The target was a BLUF domain-containing protein from Maricaulis, possibly just one domain of it: MLHRMVLTARSEIDLGAGSLSGPLGFLLTACMKTSIENCLTGEMAWQGDQFFLVMEGERRPLLRFLASARRDARLSQMRRLEFSAIDQREFETWSVGQRTGKGVVGVEALTAGEVRALIRDITNQNRIATSPRLILAA

The starting design was a minibinder of 69 residues: MSEEERERERKIIRYVQMFIILVSLGAQNLERFLKKGKSPEEKEKAIEDFVEGVKLHYDDLIENVERLL

Computed backbone of the complex, before any changes:
Amino acid sequence: MLHRMVLTARSEIDLGAGSLSGPLGFLLTACMKTSIENCLTGEMAWQGDQFFLVMEGERRPLLRFLASARRDARLSQMRRLEFSAIDQREFETWSVGQRTGKGVVGVEALTAGEVRALIRDITNQNRIATSPRLILAA
Amino acid sequence: MSEEERERERKIIRYVQMFIILVSLGAQNLERFLKKGKSPEEKEKAIEDFVEGVKLHYDDLIENVERLL
Repeated sequence: MLHRMVLTARSEIDLGAGSLSGPLGFLLTACMKTSIENCLTGEMAWQGDQFFLVMEGERRPLLRFLASARRDARLSQMRRLEFSAIDQREFETWSVGQRTGKGVVGVEALTAGEVRALIRDITNQNRIATSPRLILAA
Repeated sequence: MSEEERERERKIIRYVQMFIILVSLGAQNLERFLKKGKSPEEKEKAIEDFVEGVKLHYDDLIENVERLL
């Protein structure tokens, strides 16, 4: 049965200045490769040192992803805000975005719905998509 | 085409998409770094690191795609 999971975490690595060959590149690679191998899709965003994730897939692969993320020293303060059954996928692949500046004020008080809206806002403003049109628009 | 073949092709596409995402993020970060008043030496190092990162992730992409073929 398909499920949705909404997560927040604090990054122990510098997400804004990271090199592809450094800790940021390795963190993103681990997340995305795991997602591909386990048919997980969703949206990923960060601002400051705050990391936000919404994922969809089968229940057990999602729980394994969360368990691995909780063991990852590059992440801390992992919070699961939602884990619920869904009828159909909203996301066909991954969208990733980042927003400059300091983290969101009051992030600990955000609901799952507010986090999902925040992720959508960040990914729409700074969409890094698999579409060639986005790449060319710059 | 079998369902297994379709699934394999979808995974290949997603690995290509992962590579594009990683390179695009790295380029954004490089651009931001170069605008911060860094020394010429620091800028050269950042460019070299970006290029090495692209090479590393390209090799990873090829490895994953070849495994699926």

Let's begin with the site. The target offered a helical face bearing Leu28, Met32, Lys33, Ile36 and Glu37, beside strands carrying Trp46, Val96 and Gln98. Loops added Leu20, Thr93 and Ile128. The binder's first helix lay across this surface, while its second reached the target's Leu20, Lys33 and Glu37.

Every structure and binding effect here was computed, and none was measured. Each design made swaps in the binder and was compared with the baseline, the best design up to that point.

## Design 1

Leucine 22 to isoleucine, with leucine 25 to phenylalanine, came out behind in the prediction. Position 22 left the target's Leu28 and Met32 for Leu20 and Thr29. The new ring at 25 kept the target's Trp46 but lost Val96 and Ile128. Both side chains stayed hydrophobic, so shape was probably the difficulty.

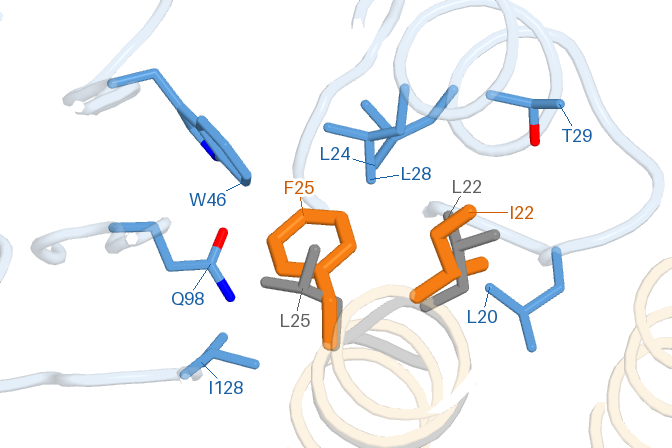
Leucine 25 to phenylalanine and leucine 22 to isoleucine near the target's Leu28 and Trp46, with old side chains gray, new ones orange and target residues blue. Here and below, any dashes link polar atoms that lie close in one sampled model; the text follows the consensus of the predictions, so the two can differ.

## Design 2

With arginine 14 to histidine, glutamine 28 to leucine and arginine 32 to tryptophan, predicted affinity fell sharply. The original residues had hydrogen-bonded to the target's Leu40 backbone and Gln98, and rested against Thr100. The new binder could not be placed reliably, leaving no contacts to explain the result.

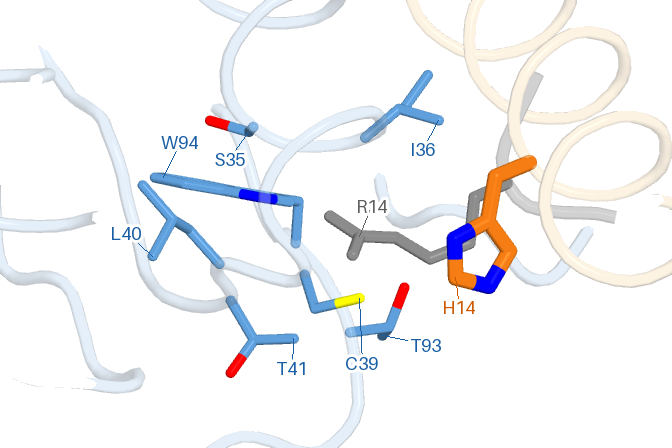
Arginine 14 to histidine, near the target's Ile36 and Leu40.

## Design 3

Leucine 25 to glutamate and valine 54 to isoleucine were computed to be unfavorable. Glu25 hydrogen-bonded to the target's Gln98 but gave up Trp46 and Ile128, and the binder's Gln28 lost its own bond to Gln98. Position 54 had hardly been involved. A charge likely suited this greasy patch poorly.

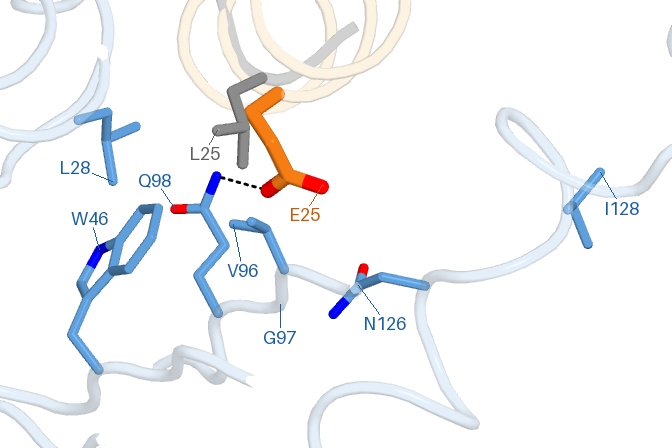
Leucine 25 to glutamate, among the target's Trp46, Val96 and Gln98.

## Design 4

Predicted affinity rose with arginine 14 to glycine and glutamine 17 to arginine. Gly14 gave up the bond to the target's Leu40 backbone, and Arg17 lay against Thr93 where glutamine had hydrogen-bonded. The binder's Lys11 gained packing on the target's Glu37, but the contacts offered little else to explain the gain. This became the baseline.

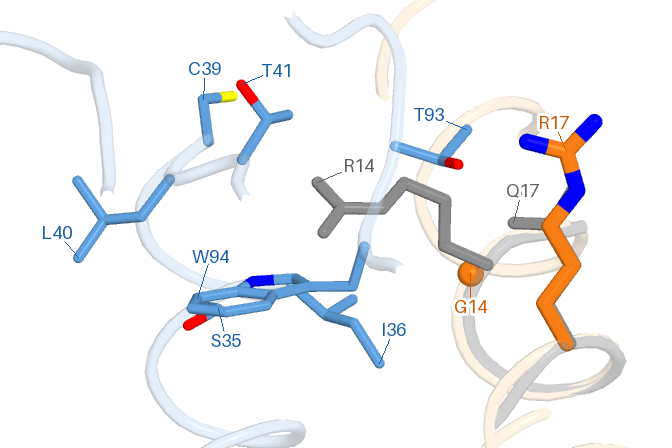
Glutamine 17 to arginine and arginine 14 to glycine, near the target's Ile36 and Thr93.

## Design 5

Serine 24 to alanine and asparagine 64 to aspartate left predicted affinity about level. Ala24 only grazed the target's Ile128. Asp64 turned a faint contact with the target's Lys33 into a salt bridge, a sensible pairing that brought no net gain here. Neither swap was kept.

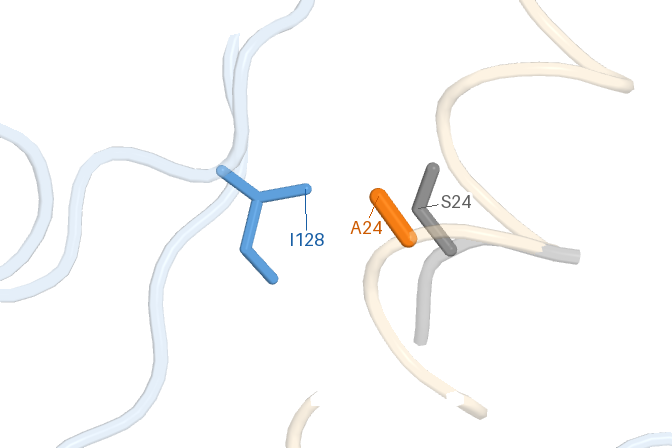
Serine 24 to alanine, beside the target's Ile128.

## Design 6

Tyrosine 15 to leucine, with glutamine 28 to valine, came out far behind in the prediction. Leu15 still met the target's Ile36 but had no hydroxyl for Glu37, and Val28 could not hydrogen-bond to Gln98. The binder's Arg67 also lost its salt bridge to the target's Glu37. Losing these polar links plausibly explained the drop.

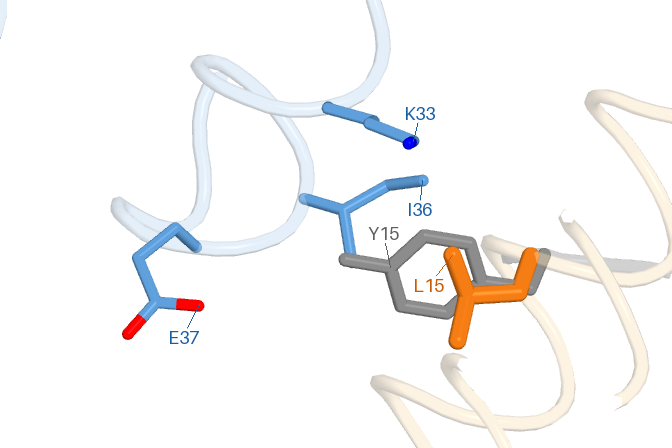
Tyrosine 15 to leucine, facing the target's Ile36 and Glu37.

## Design 7

Next came glycine 14 to arginine and histidine 57 to arginine, and predicted affinity fell. Arg14 packed against the target's Ile36, while Arg57 kept histidine's hold on Leu20 and added a bond to Thr29. But the binder's Lys11 lost the target's Glu37, and its Arg67 sat near the like-charged target Lys33. Those costs may have outweighed the gains.

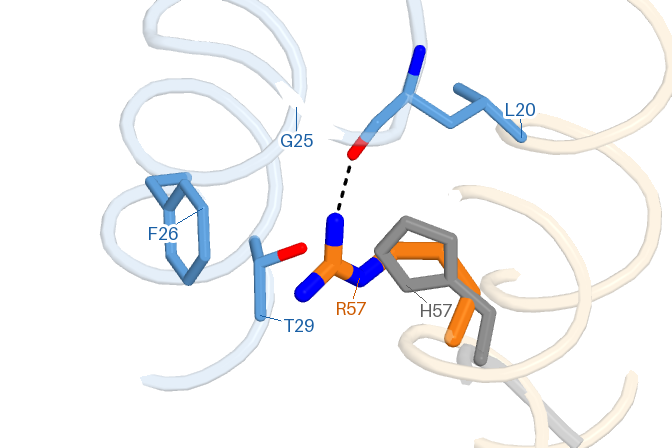
Histidine 57 to arginine, near the target's Leu20 and Thr29.

## Design 8

Tyrosine 15 to aspartate and valine 23 to phenylalanine were computed to be strongly unfavorable. No dependable complex emerged. Val23 had only brushed the target's Leu20, whereas Tyr15 had engaged Ile36 and Glu37. An aspartate there might have been repelled by that glutamate.

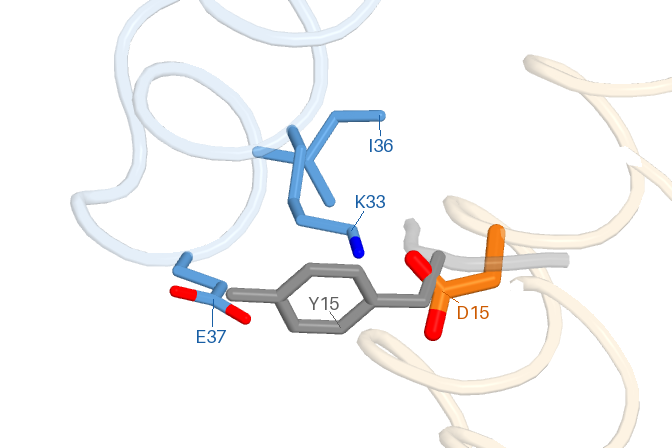
Tyrosine 15 to aspartate, by the target's Lys33, Ile36 and Glu37.

## Design 9

The prediction put isoleucine 21 to methionine, with arginine 32 to tyrosine, behind the baseline. Met21 preserved contact with the target's Met32 and Val96, while position 32 went from marginal contact to nothing steady. Nearby, the binder's Leu25 and Gln28 both let go of the target's Gln98, perhaps accounting for the decline.

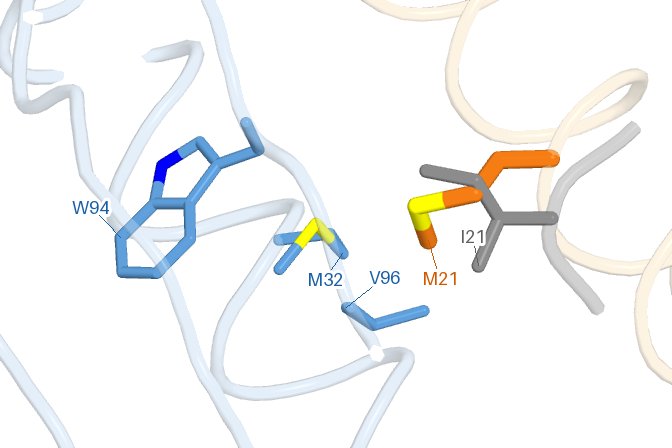
Isoleucine 21 to methionine, against the target's Met32 and Val96.

## Design 10

Glycine 14 to glutamate, isoleucine 21 to methionine and phenylalanine 50 to isoleucine were computed to be roughly neutral. Glu14 hydrogen-bonded to the target's Thr93, and Met21 reached further, to Leu28, Ile128 and Thr130. Ile50, however, largely surrendered the ring's packing on the target's Leu20. Gains and losses may have cancelled, and the baseline stayed.

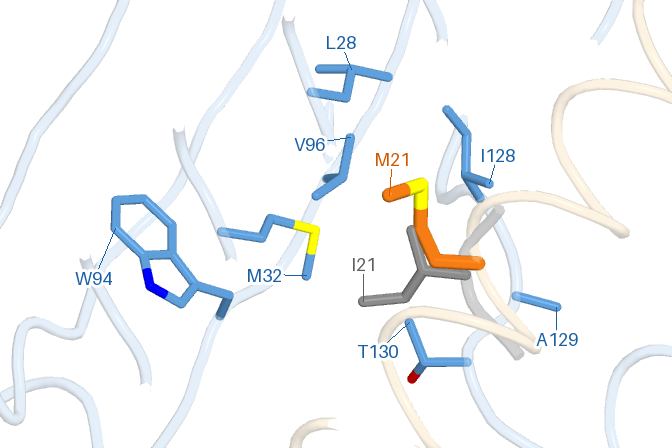
Isoleucine 21 to methionine, with the target's Leu28, Met32, Val96 and Ile128.

## Design 11

Predicted affinity fell steeply with glycine 14 to leucine, methionine 18 to tryptophan and asparagine 64 to glutamate. Leu14 met the target's Ile36, and Glu64 paired with Lys33. Trp18 traded the target's Thr29 and Lys33 for Trp94 and Val96, while the binder's Ile21 and Leu22 lost the target's Met32. The bulky ring may have crowded out its neighbors.

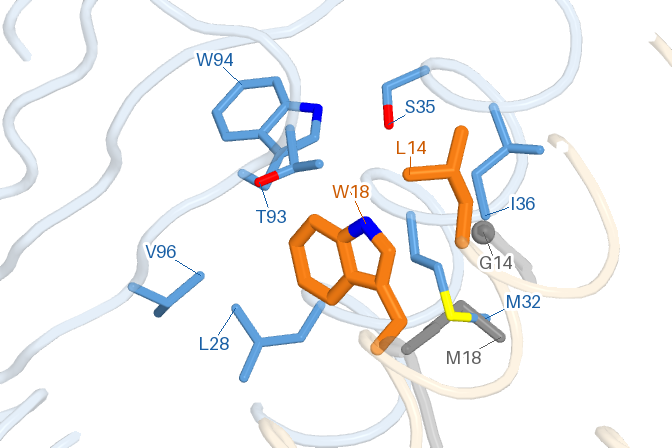
Methionine 18 to tryptophan and glycine 14 to leucine, near the target's Met32, Ile36 and Trp94.

## Design 12

Tyrosine 15 to isoleucine, with isoleucine 21 to threonine, finished well behind in the prediction. The binder's placement was too uncertain to read. Presumably it suffered from losing the hydroxyl that bonded to the target's Glu37, from putting a polar group against Met32 and Val96, or from both.

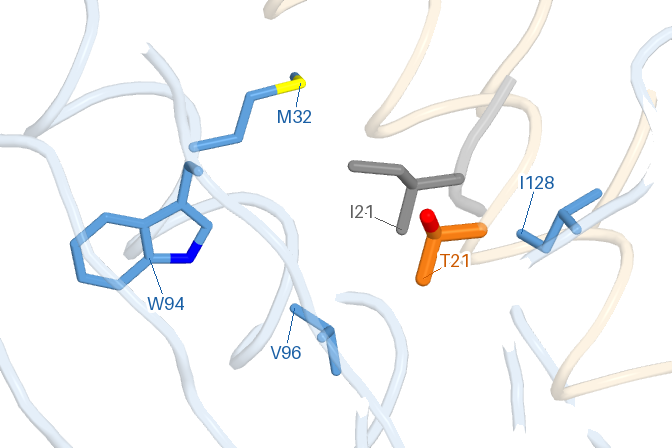
Isoleucine 21 to threonine, near the target's Met32 and Val96.

## Design 13

For arginine 17 to alanine and leucine 22 to proline, predicted affinity fell a long way. The old side chains had rested on the target's Thr93 and on Leu28 and Met32, and the new complex could not be modelled with confidence. Proline lacks a backbone NH and may have disrupted the binder's first helix.

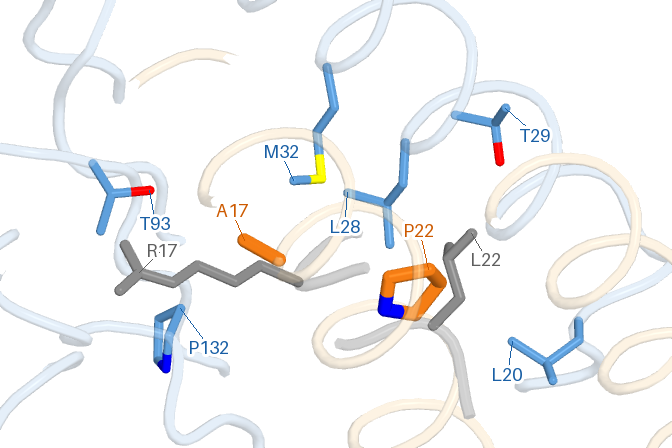
Arginine 17 to alanine and leucine 22 to proline, with the target's Leu28, Met32 and Thr93.

## Design 14

Glycine 14 to arginine and arginine 32 to tyrosine were computed to be highly unfavorable. Arg14 regained the target's Ile36, and position 32 exchanged light contact with Gln98 and Thr100 for a brush with Ala17. The binder's Lys11 lost packing on the target's Glu37, and its Gln28 lost the target's Gln98. These echoed designs 7 and 9, though neither swap was isolated.

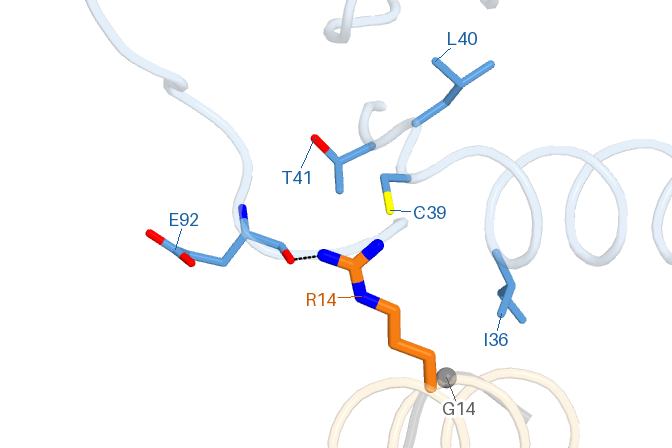
Glycine 14 to arginine, near the target's Ile36 and Leu40.

## Design 15

Glycine 14 to arginine, with histidine 57 to glutamine, came out far behind in the prediction. Arg14 again lay on the target's Ile36. Gln57 bonded to the target's Thr29 but abandoned Leu20, as did the binder's Phe50. Since Arg57 had kept that loop contact in design 7, its loss may have deepened the fall.

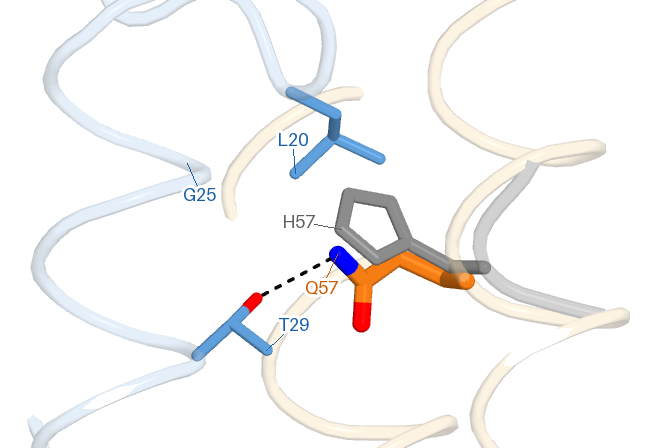
Histidine 57 to glutamine, near the target's Leu20 and Thr29.

## Design 16

Predicted affinity held about steady with glutamine 28 to leucine and phenylalanine 50 to tyrosine. Tyr50 kept a ring against the target's Leu20. Leu28 lost the bond to the target's Gln98 and only skimmed Ile128, suggesting that this bond was dispensable and unlikely to explain design 6 alone. The baseline remained.

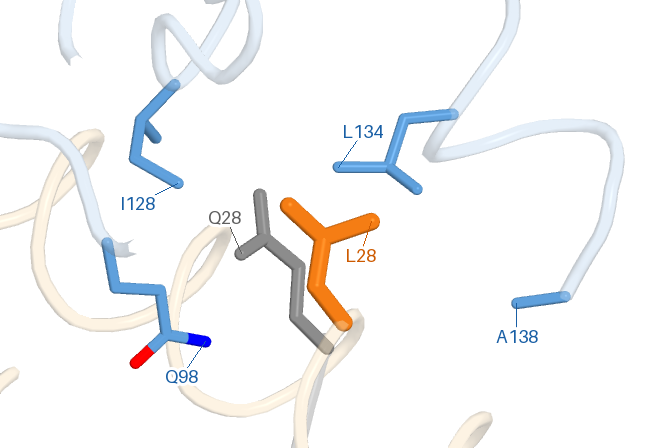
Glutamine 28 to leucine, near the target's Gln98 and Ile128.

## Design 17

Tyrosine 15 to aspartate and leucine 25 to phenylalanine were computed to be very unfavorable. No trustworthy arrangement was found. The swaps plausibly disturbed separate footholds, one at the target's Ile36 and Glu37, the other at Trp46 and Val96.

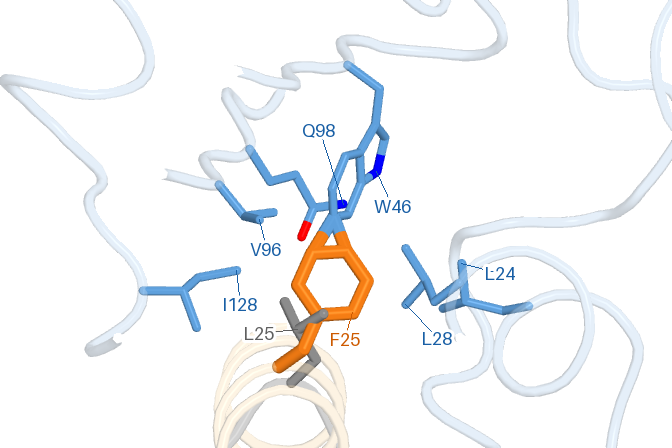
Leucine 25 to phenylalanine, among the target's Leu28, Trp46 and Val96.

## Design 18

Glutamate 9 to leucine, leucine 25 to valine and asparagine 64 to aspartate came out ahead in the prediction. Position 9 had no steady target contact before or after. Val25 kept the target's Trp46 and traded Val96 and Gln98 for Leu28, while Asp64 formed a salt bridge with Lys33. The binder's Asn29 shifted to the target's Leu15 and Gly16. A smaller hydrophobic residue may have let the helix settle, but no swap could be credited alone. This became the baseline.

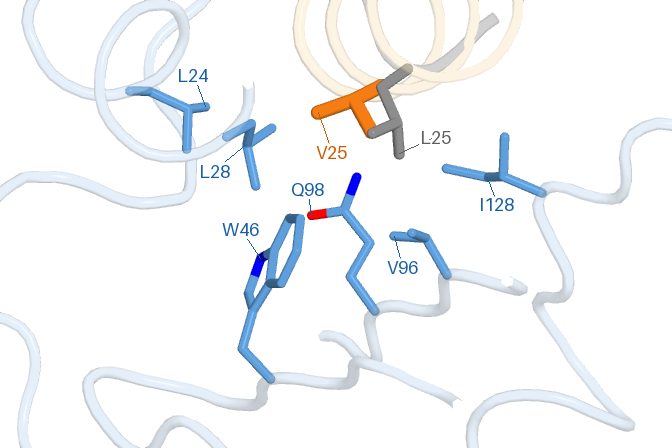
Leucine 25 to valine, with the target's Leu28 and Trp46.

## What the target wanted

Design 18 was the best overall, carrying Leu9, Gly14, Arg17, Val25 and Asp64 as its changes from the start: MSEEERERLRKIIGYVRMFIILVSVGAQNLERFLKKGKSPEEKEKAIEDFVEGVKLHYDDLIEDVERLL

It came out far ahead of the starting design in the prediction, with a confidently modelled interface.

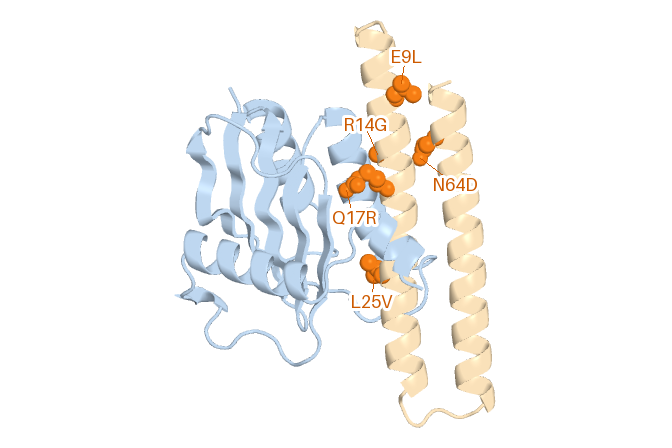
The final complex, with the target pale blue, the binder pale orange and side chains that differ from the start as orange spheres.

So what did the predictions favor? At the center, they favored moderately sized hydrophobic side chains: the binder's Met18, Ile21, Leu22 and Val25, covering the target's Leu28, Met32, Ile36, Trp46 and Val96. They also favored keeping the binder's Tyr15, with its ring on the target's Ile36 and its hydroxyl at Glu37. Every design that replaced it fell far behind, though always alongside another swap.

Around that center, the preferred design matched charges, with the binder's Lys11 and Arg67 facing the target's Glu37, and its Asp60 and Asp64 facing the target's Lys33. The binder's Phe50 and His57 held the target's Leu20, and its Arg17 hydrogen-bonded around the target's Thr93. Polar binder residues at 28, 29 and 32 met the target's Gln98, although leucine appeared tolerable at 28.

With the caution that swaps always came in groups, the predictions argued against tryptophan at binder position 18, threonine at 21, proline at 22, phenylalanine or glutamate at 25, aromatic rings at 32, and a return to arginine at 14.